Client: A tryptophan on a helix marks this site on TusB, a sulfurtransferase complex subunit from Oceanospirillales.

The target is: MTTLHLILASSASGIAALPELTAPGDAILLASDGCYLFPEIPDSVPCYVLSQDAAVRGLSYPQDVRLIQDEEWLNLTLSFDNQVSWL

The starting nanobody is: QVQLVESGGGLVQAGGSLRLSCAASGSISGIFLMGWYRQAPGKQRELVAAIFSDGRAYYADSVKGRFTISRDNAKNTVYLQMNSLKPGDTAVYYCNLLQRIRGNLYLYWGQGTQVTVSS

Predicted complex (target, then binder):
């Protein structure tokens, strides 16, 4: 079972359990204020970011982080068995 | 704020059909995506089907060909037509939607509706 973790939380405390609940084959997607939480994300799984959300916040990321459009997000979601939202 | 109201769940024999409805009300501008998830006892919640505001629909492999998602934009309502139901489809079905306002996403969930498929 693989999970896409959608990070919407506005503070690190909202994702404190993320390292414990992330398994091999999972991925992280940053959206909204979750875009600020990149430093708190485990580096053991792929990280994606919604490009519009990052752009309006003036945020940049290392080259191994993939910026994606909203349309690509639906395709990404369907490649995983589950989605869990972190608020 | 957005409210979601699901209906249409129930008990049905294997091979039967059910149609789920989910009506959105409140501050409904910017609805980007509506969908159905399900959660069986002892399992994690999983995506079943989703539909974009432009009508593109996506399905989990386990339901493809049996389930159809559709949307009535005038009523802000999403439907899930479930045909050829199997006992493995037994779960609580949740409607959700994602509202995009500029660079923000807001996620809303319904209360859930029970679907039980007897063998």
């Amino acid at each position: 079972m693989t999970t896409l973790h959608l990070i919407l939380a506005s503070s690190a405390s909202g994702i404190a359990a993320l390292p414990e609940l992330t398994a091999p084959g999972d991925a992280i997607l940053l959206a909204s204020d979750g875009c600020y939480l990149f430093p708190e994300i485990p580096d053991s799984v792929p990280c994606y970011v919604l490009s519009q959300d990052a752009a309006v916040r003036g945020l940049s990321y290392p080259q191994d982080v993939r910026l994606i459009q909203d349309e690509e997000w639906l395709n990404l979601t369907l490649s995983f068995d589950n989605q869990v939202s972190w608020l | 704020q957005v409210q979601l109201v699901e209906s249409g769940g129930g008990l049905v024999q294997a091979g039967g059909s059910l149609r789920l409805s989910c009506a959105a009300s409140g501050s409904i501008s910017g609805i980007f995506l509506m969908g159905w998830y399900r959660q069986a006892p002892g399992k994690q919640r999983e995506l079943v089907a989703a539909i974009f505001s432009d009508g593109r629909a996506y399905y989990a492999d386990s339901v493809k060909g049996r389930f159809t998602i559709s949307r009535d934009n005038a009523k802000n309502t999403v439907y899930l037509q479930m045909n050829s139901l199997k006992p493995g489809d037994t779960a609580v079905y949740y409607c959700n939607l994602l509202q995009r306002i500029r660079g923000n996403l807001y996620l809303y969930w319904g209360q859930g509706t029970q679907v039980t498929v007897s063998s």

Consultant: That is target W73, which meets binder F32, L98 and L105. Nearby, binder R100 forms salt bridges with target D53 and D70. Numbering is sequential along each chain. All structures and binding effects here are computed, not measured.

Client: Take each design against the best design so far. Rate binder mutations G103L and L105D: do they help, hurt or do nothing?

Consultant: They hurt predicted binding. In CDR3, G103 makes a backbone hydrogen bond to target R57, while L105 lies against target L50 and W73. The variant has no reliable pose, but burying a charge there is probably costly.

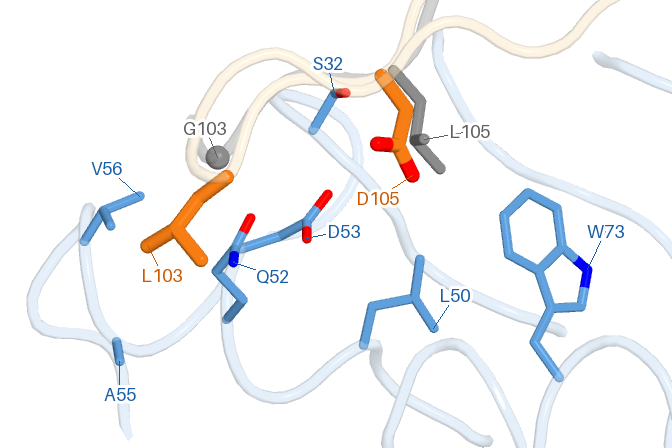
L105D and G103L overlaid on the earlier pose, with old side chains gray, new ones orange, and target residues including L50 and W73 blue. These views use one predicted model apiece and draw its polar contacts as dashes; the text goes by what most predictions agree on, which may be fewer bonds.

Client: Is complex formation favoured or disfavoured by G103Y with L107K?

Consultant: Disfavoured, the prediction says, and the binder cannot be placed confidently. Tyrosine may constrain CDR3 near target R57, while lysine replaces a leucine touching the nonpolar target L8.

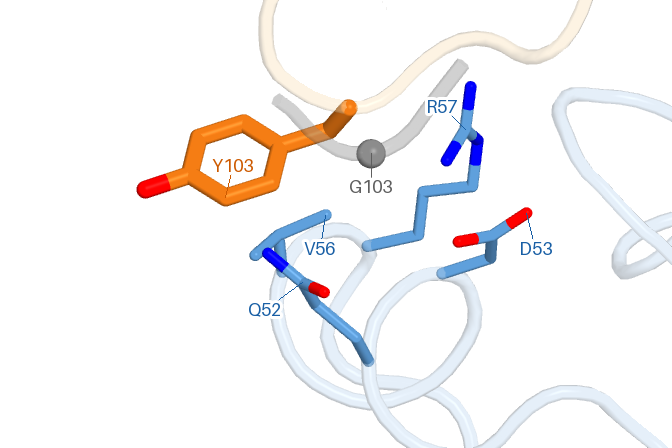
G103Y beside target Q52, D53, V56 and R57.

Client: Does the Y58K, L98Q variant still hold on as well?

Consultant: Yes, and far better in the model, so both mutations carry forward. In CDR2, Y58 rests on target L74, N75 and L78; lysine keeps the L78 contact and hydrogen-bonds to its backbone. In CDR3, Q98 stays against target W73 and adds a hydrogen bond to target Q83. Either new bond could contribute.

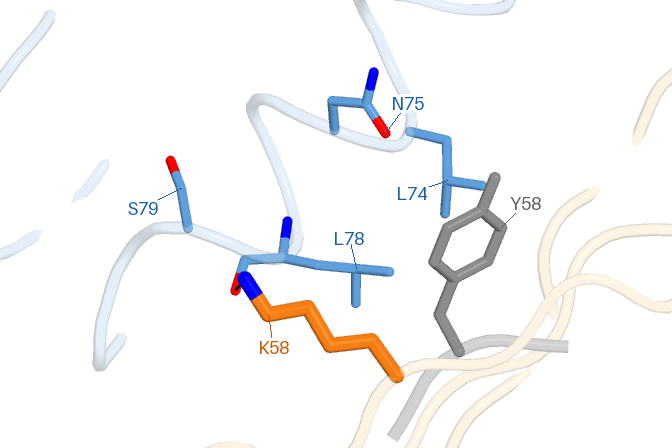
Y58K beside target L74, N75 and L78.

Client: True or false: R56Q with G103A would boost affinity.

Consultant: False; predicted affinity falls sharply. A103 keeps the bond to target R57 and adds packing, but Q56 in CDR2 trades a salt bridge with target E71 and contact with L74 for contact with L78. The lost charge pair may matter.

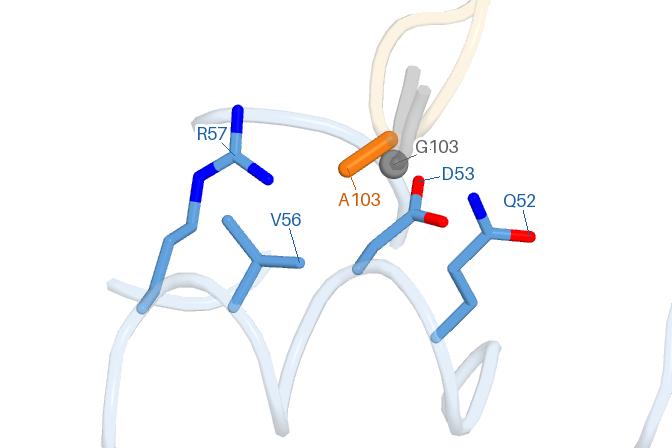
G103A beside target Q52, D53, V56 and R57.

Client: Tell me what F52W, R56T and R100Y do to affinity.

Consultant: They lower predicted affinity greatly, leaving no dependable pose. Removing both arginines forfeits salt bridges to target E71, D53 and D70, and tryptophan may crowd target L74, where F52 sits.

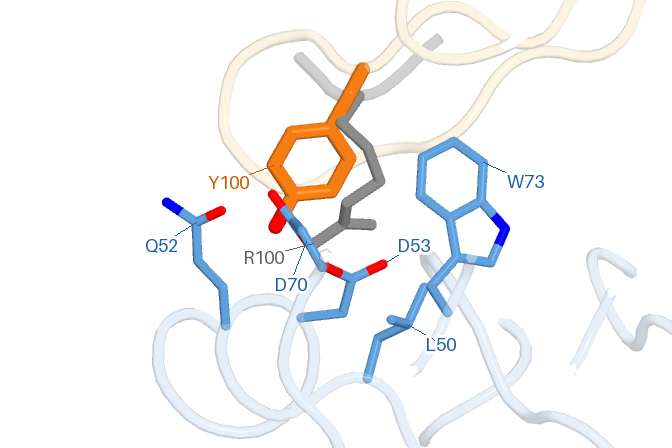
R100Y overlaid on the earlier pose, near target D53, D70 and W73.

Client: How do you rate R56Y, R100K and L105W?

Consultant: They hurt modelled binding badly, and the geometry is uncertain. Tyrosine cannot keep the salt bridge to target E71, lysine may not span the aspartates as arginine does, and tryptophan may overfill leucine's place by target L8 and W73.

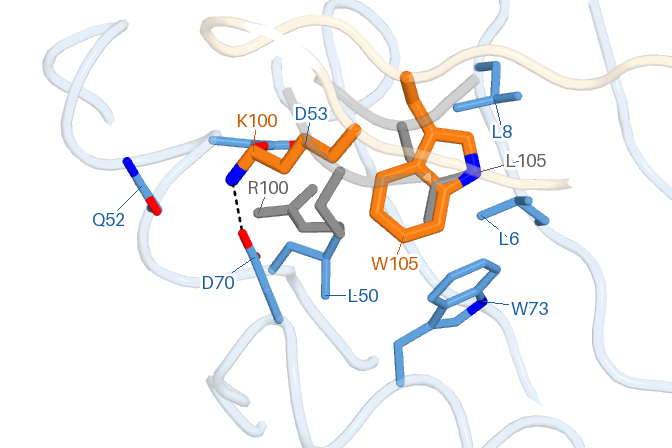
L105W and R100K near target L8, D53, D70 and W73.

Client: Do G103N and L105R favour or disfavour the complex?

Consultant: They are expected to disfavour it strongly. No convincing pose emerges, but arginine seems ill suited to the hydrophobic spot that L105 fills against target L8 and W73.

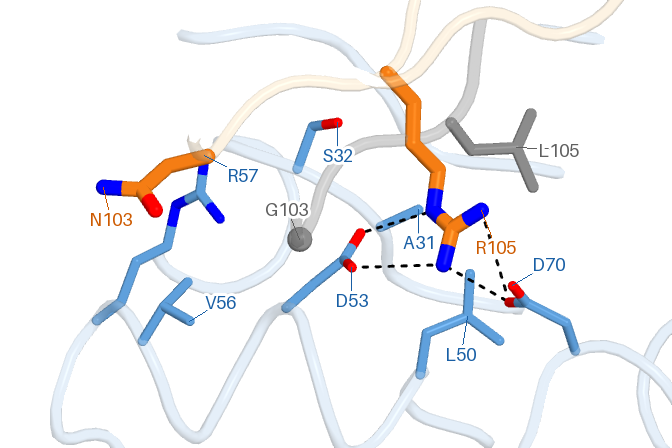
L105R and G103N near target S32, L50 and R57.

Client: With R56Y, R100Y and L105F, does the binder hold on as well?

Consultant: No, its predicted grip is far weaker, with no trustworthy placement. Phenylalanine keeps position 105 hydrophobic but adds bulk, and neutral tyrosines cannot replace the arginines' salt bridges.

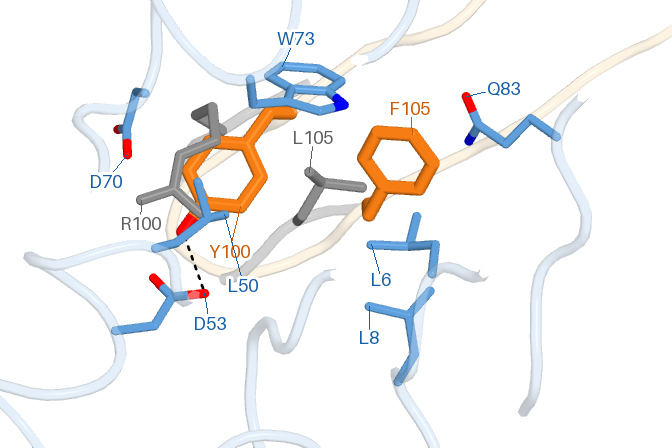
L105F and R100Y near target L8, D53, D70 and W73.

Client: True or false: R100K, G103E and L107F would raise affinity.

Consultant: False; computed affinity drops steeply and the pose is unresolved. L107 only grazes target L6 and S85, so I suspect the other mutations: lysine alters the salt-bridging group, and glutamate brings negative charge near target D53.

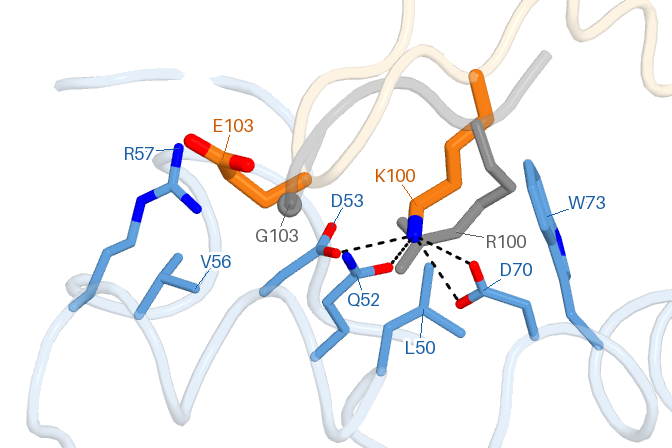
R100K and G103E near target D53, R57 and D70.

Client: What do F52I, N104V and L107E do to affinity?

Consultant: They raise predicted affinity greatly, and all are kept. In CDR2, I52 retains target L74 and also reaches L78. In CDR3, V104 gives up a hydrogen bond to target R57, while E107 gains one to target S85. Their contributions cannot be separated.

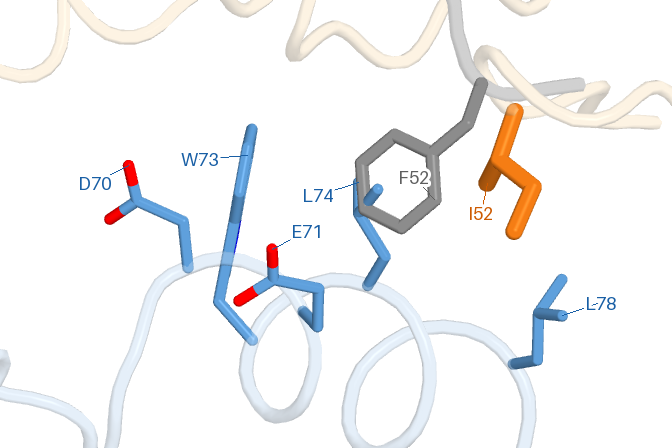
F52I beside target E71, L74 and L78.

Client: Rate R56N with Q98W.

Consultant: They help predicted binding, and both carry forward. W98 loses glutamine's bond to target Q83 but spreads across target L6, L8 and W73, plausibly burying more nonpolar surface. Position 56 moves from target N75 and L78 to a hydrogen bond with E71. The pose also shifts, which blurs the credit.

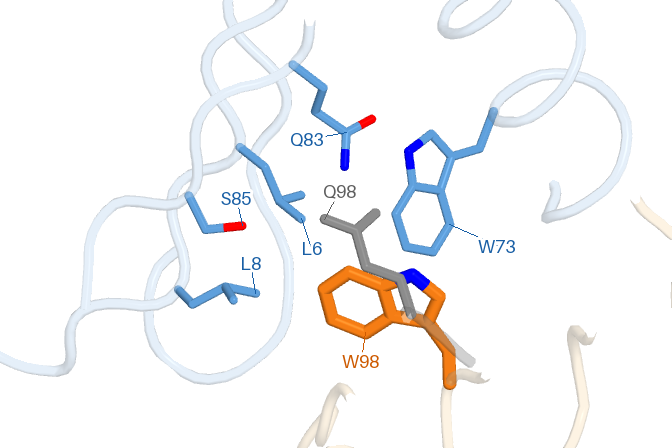
Q98W beside target L6, L8, W73 and Q83.

Client: Is the complex favoured or disfavoured by Y59G with L105V?

Consultant: Strongly disfavoured in the model. Valine keeps leucine's target partners, L8, S32 and W73, and position 59 in CDR2 only brushes target L78 either way, so local contacts don't explain it. Elsewhere, binder L33, A50 and N56 lose packing.

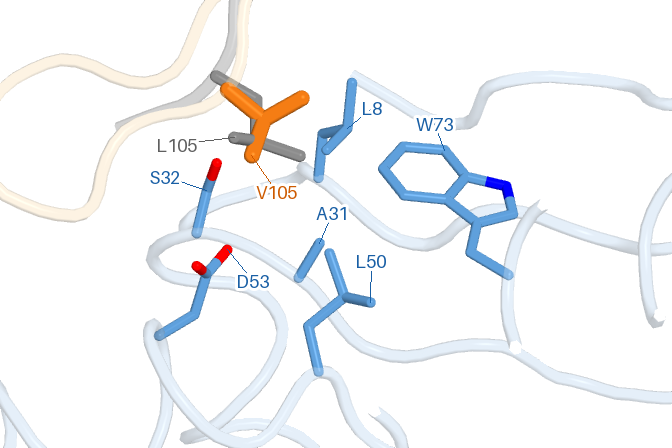
L105V beside target L8, S32 and W73.

Client: Does the Y59W, W98E, R100S variant hold on as well?

Consultant: No, it is predicted to hold less well. W59 remains peripheral. E98 bonds to target Q83 but abandons L6 and L8, and S100 offers hydrogen bonds to target Q52 and D53, probably a poor exchange for salt bridges.

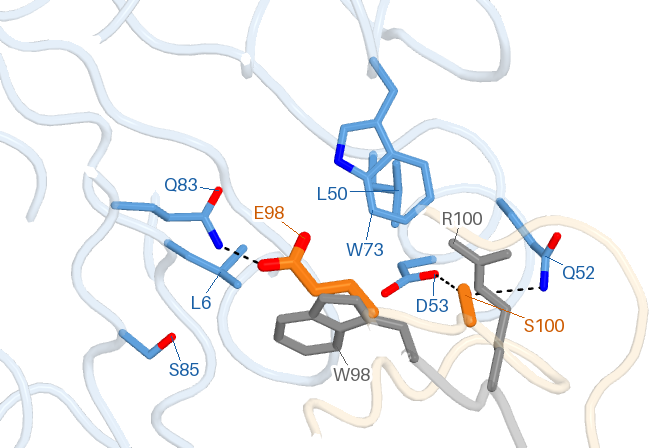
R100S and W98E near target Q52, D53, W73 and Q83.

Client: True or false: L33R with A50S would boost affinity.

Consultant: False; expected affinity plunges, without a credible pose. L33 in CDR1 covers target W73 and L74, and A50 in CDR2 also meets L74. Charged or polar replacements probably suit that greasy helix face poorly.

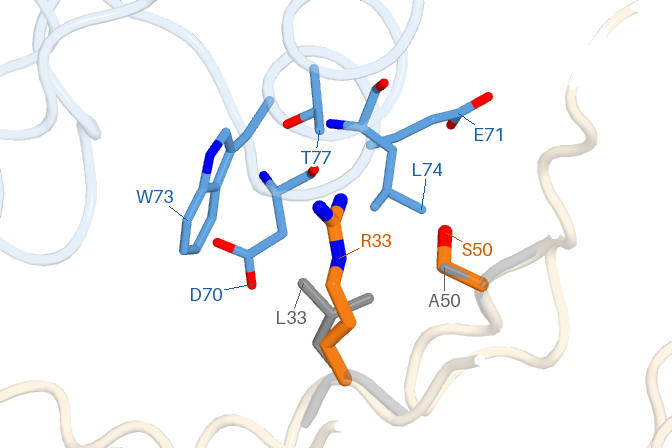
L33R and A50S overlaid on the earlier pose, near target W73 and L74.

Client: Tell me how R100N with G103W affects affinity.

Consultant: Predicted affinity is much lower. W103 adds packing against target Q52, D53 and V56, but N100 makes hydrogen bonds to target D53 and D70 where arginine makes salt bridges. That exchange, plus packing lost at binder L33, A50 and K58, may outweigh the addition.

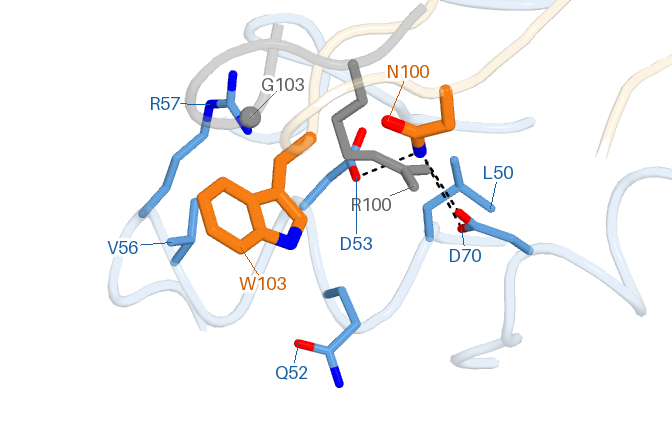
G103W and R100N near target D53, V56 and D70.

Client: Do I52F and W98F help, hurt or do nothing?

Consultant: They hurt computed binding. F52 touches the same target residues as isoleucine, now D70, E71 and L74. The smaller ring of F98 keeps target L6 and W73 but misses L8, a possible cause.

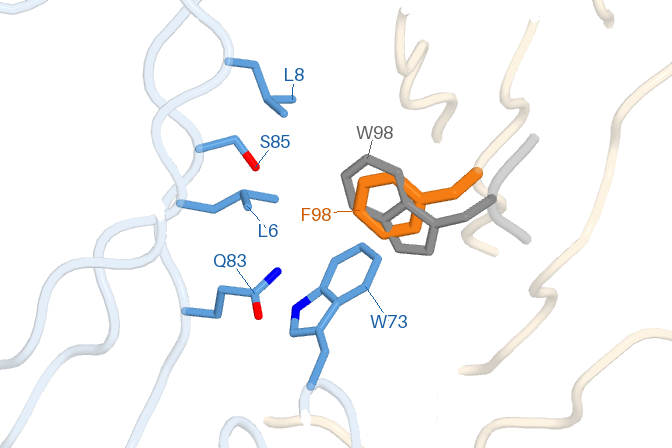
W98F beside target L6, L8 and W73.

Client: Is complex formation favoured or disfavoured by N56R with K58N?

Consultant: Neither; the prediction is about level, so they are not adopted. The salt bridge to target E71 passes from binder position 58 to 56, perhaps an even trade, while N58 hydrogen-bonds to target N75.

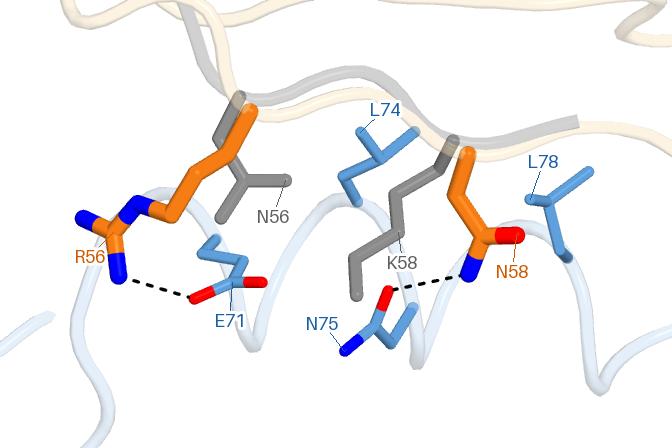
K58N and N56R near target E71, L74 and N75.

Client: Which design is best overall?

Consultant: The one carrying F52I, R56N, Y58K, L98W, N104V and L107E. It is predicted to bind far better than the start, with a confidently modelled interface.

Its sequence is: QVQLVESGGGLVQAGGSLRLSCAASGSISGIFLMGWYRQAPGKQRELVAAIISDGNAKYADSVKGRFTISRDNAKNTVYLQMNSLKPGDTAVYYCNLWQRIRGVLYEYWGQGTQVTVSS

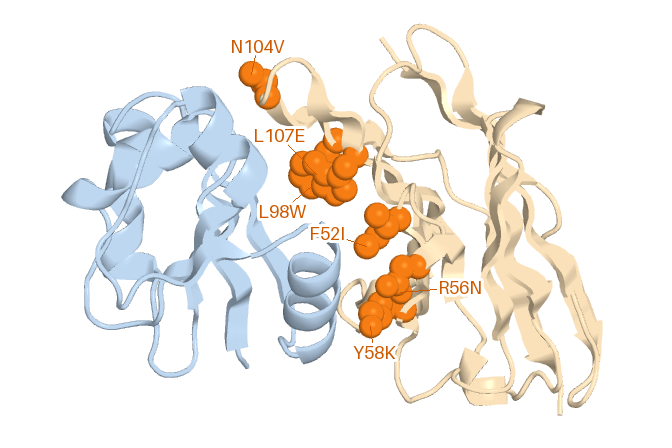
The final complex, with the target pale blue, the binder pale orange and side chains that differ from the start as orange spheres.

Client: What does this target want from a binder?

Consultant: The predictions favour hydrophobic cover for target L6, L8, W73 and L74: tryptophan at binder position 98 and leucine at 105, supported by F32, L33, A50 and I52. They also favour positive charge against the acidic residues, with binder R100 bridging target D53 and D70, and a basic side chain at 56 or 58 facing target E71.

They argue against putting charge at binder 33 or 105, resizing L105, and replacing R100, even with lysine. Every design that replaces binder G103, beside target R57, also fares worse. Because the mutations always come in groups, each preference for a single position remains an inference.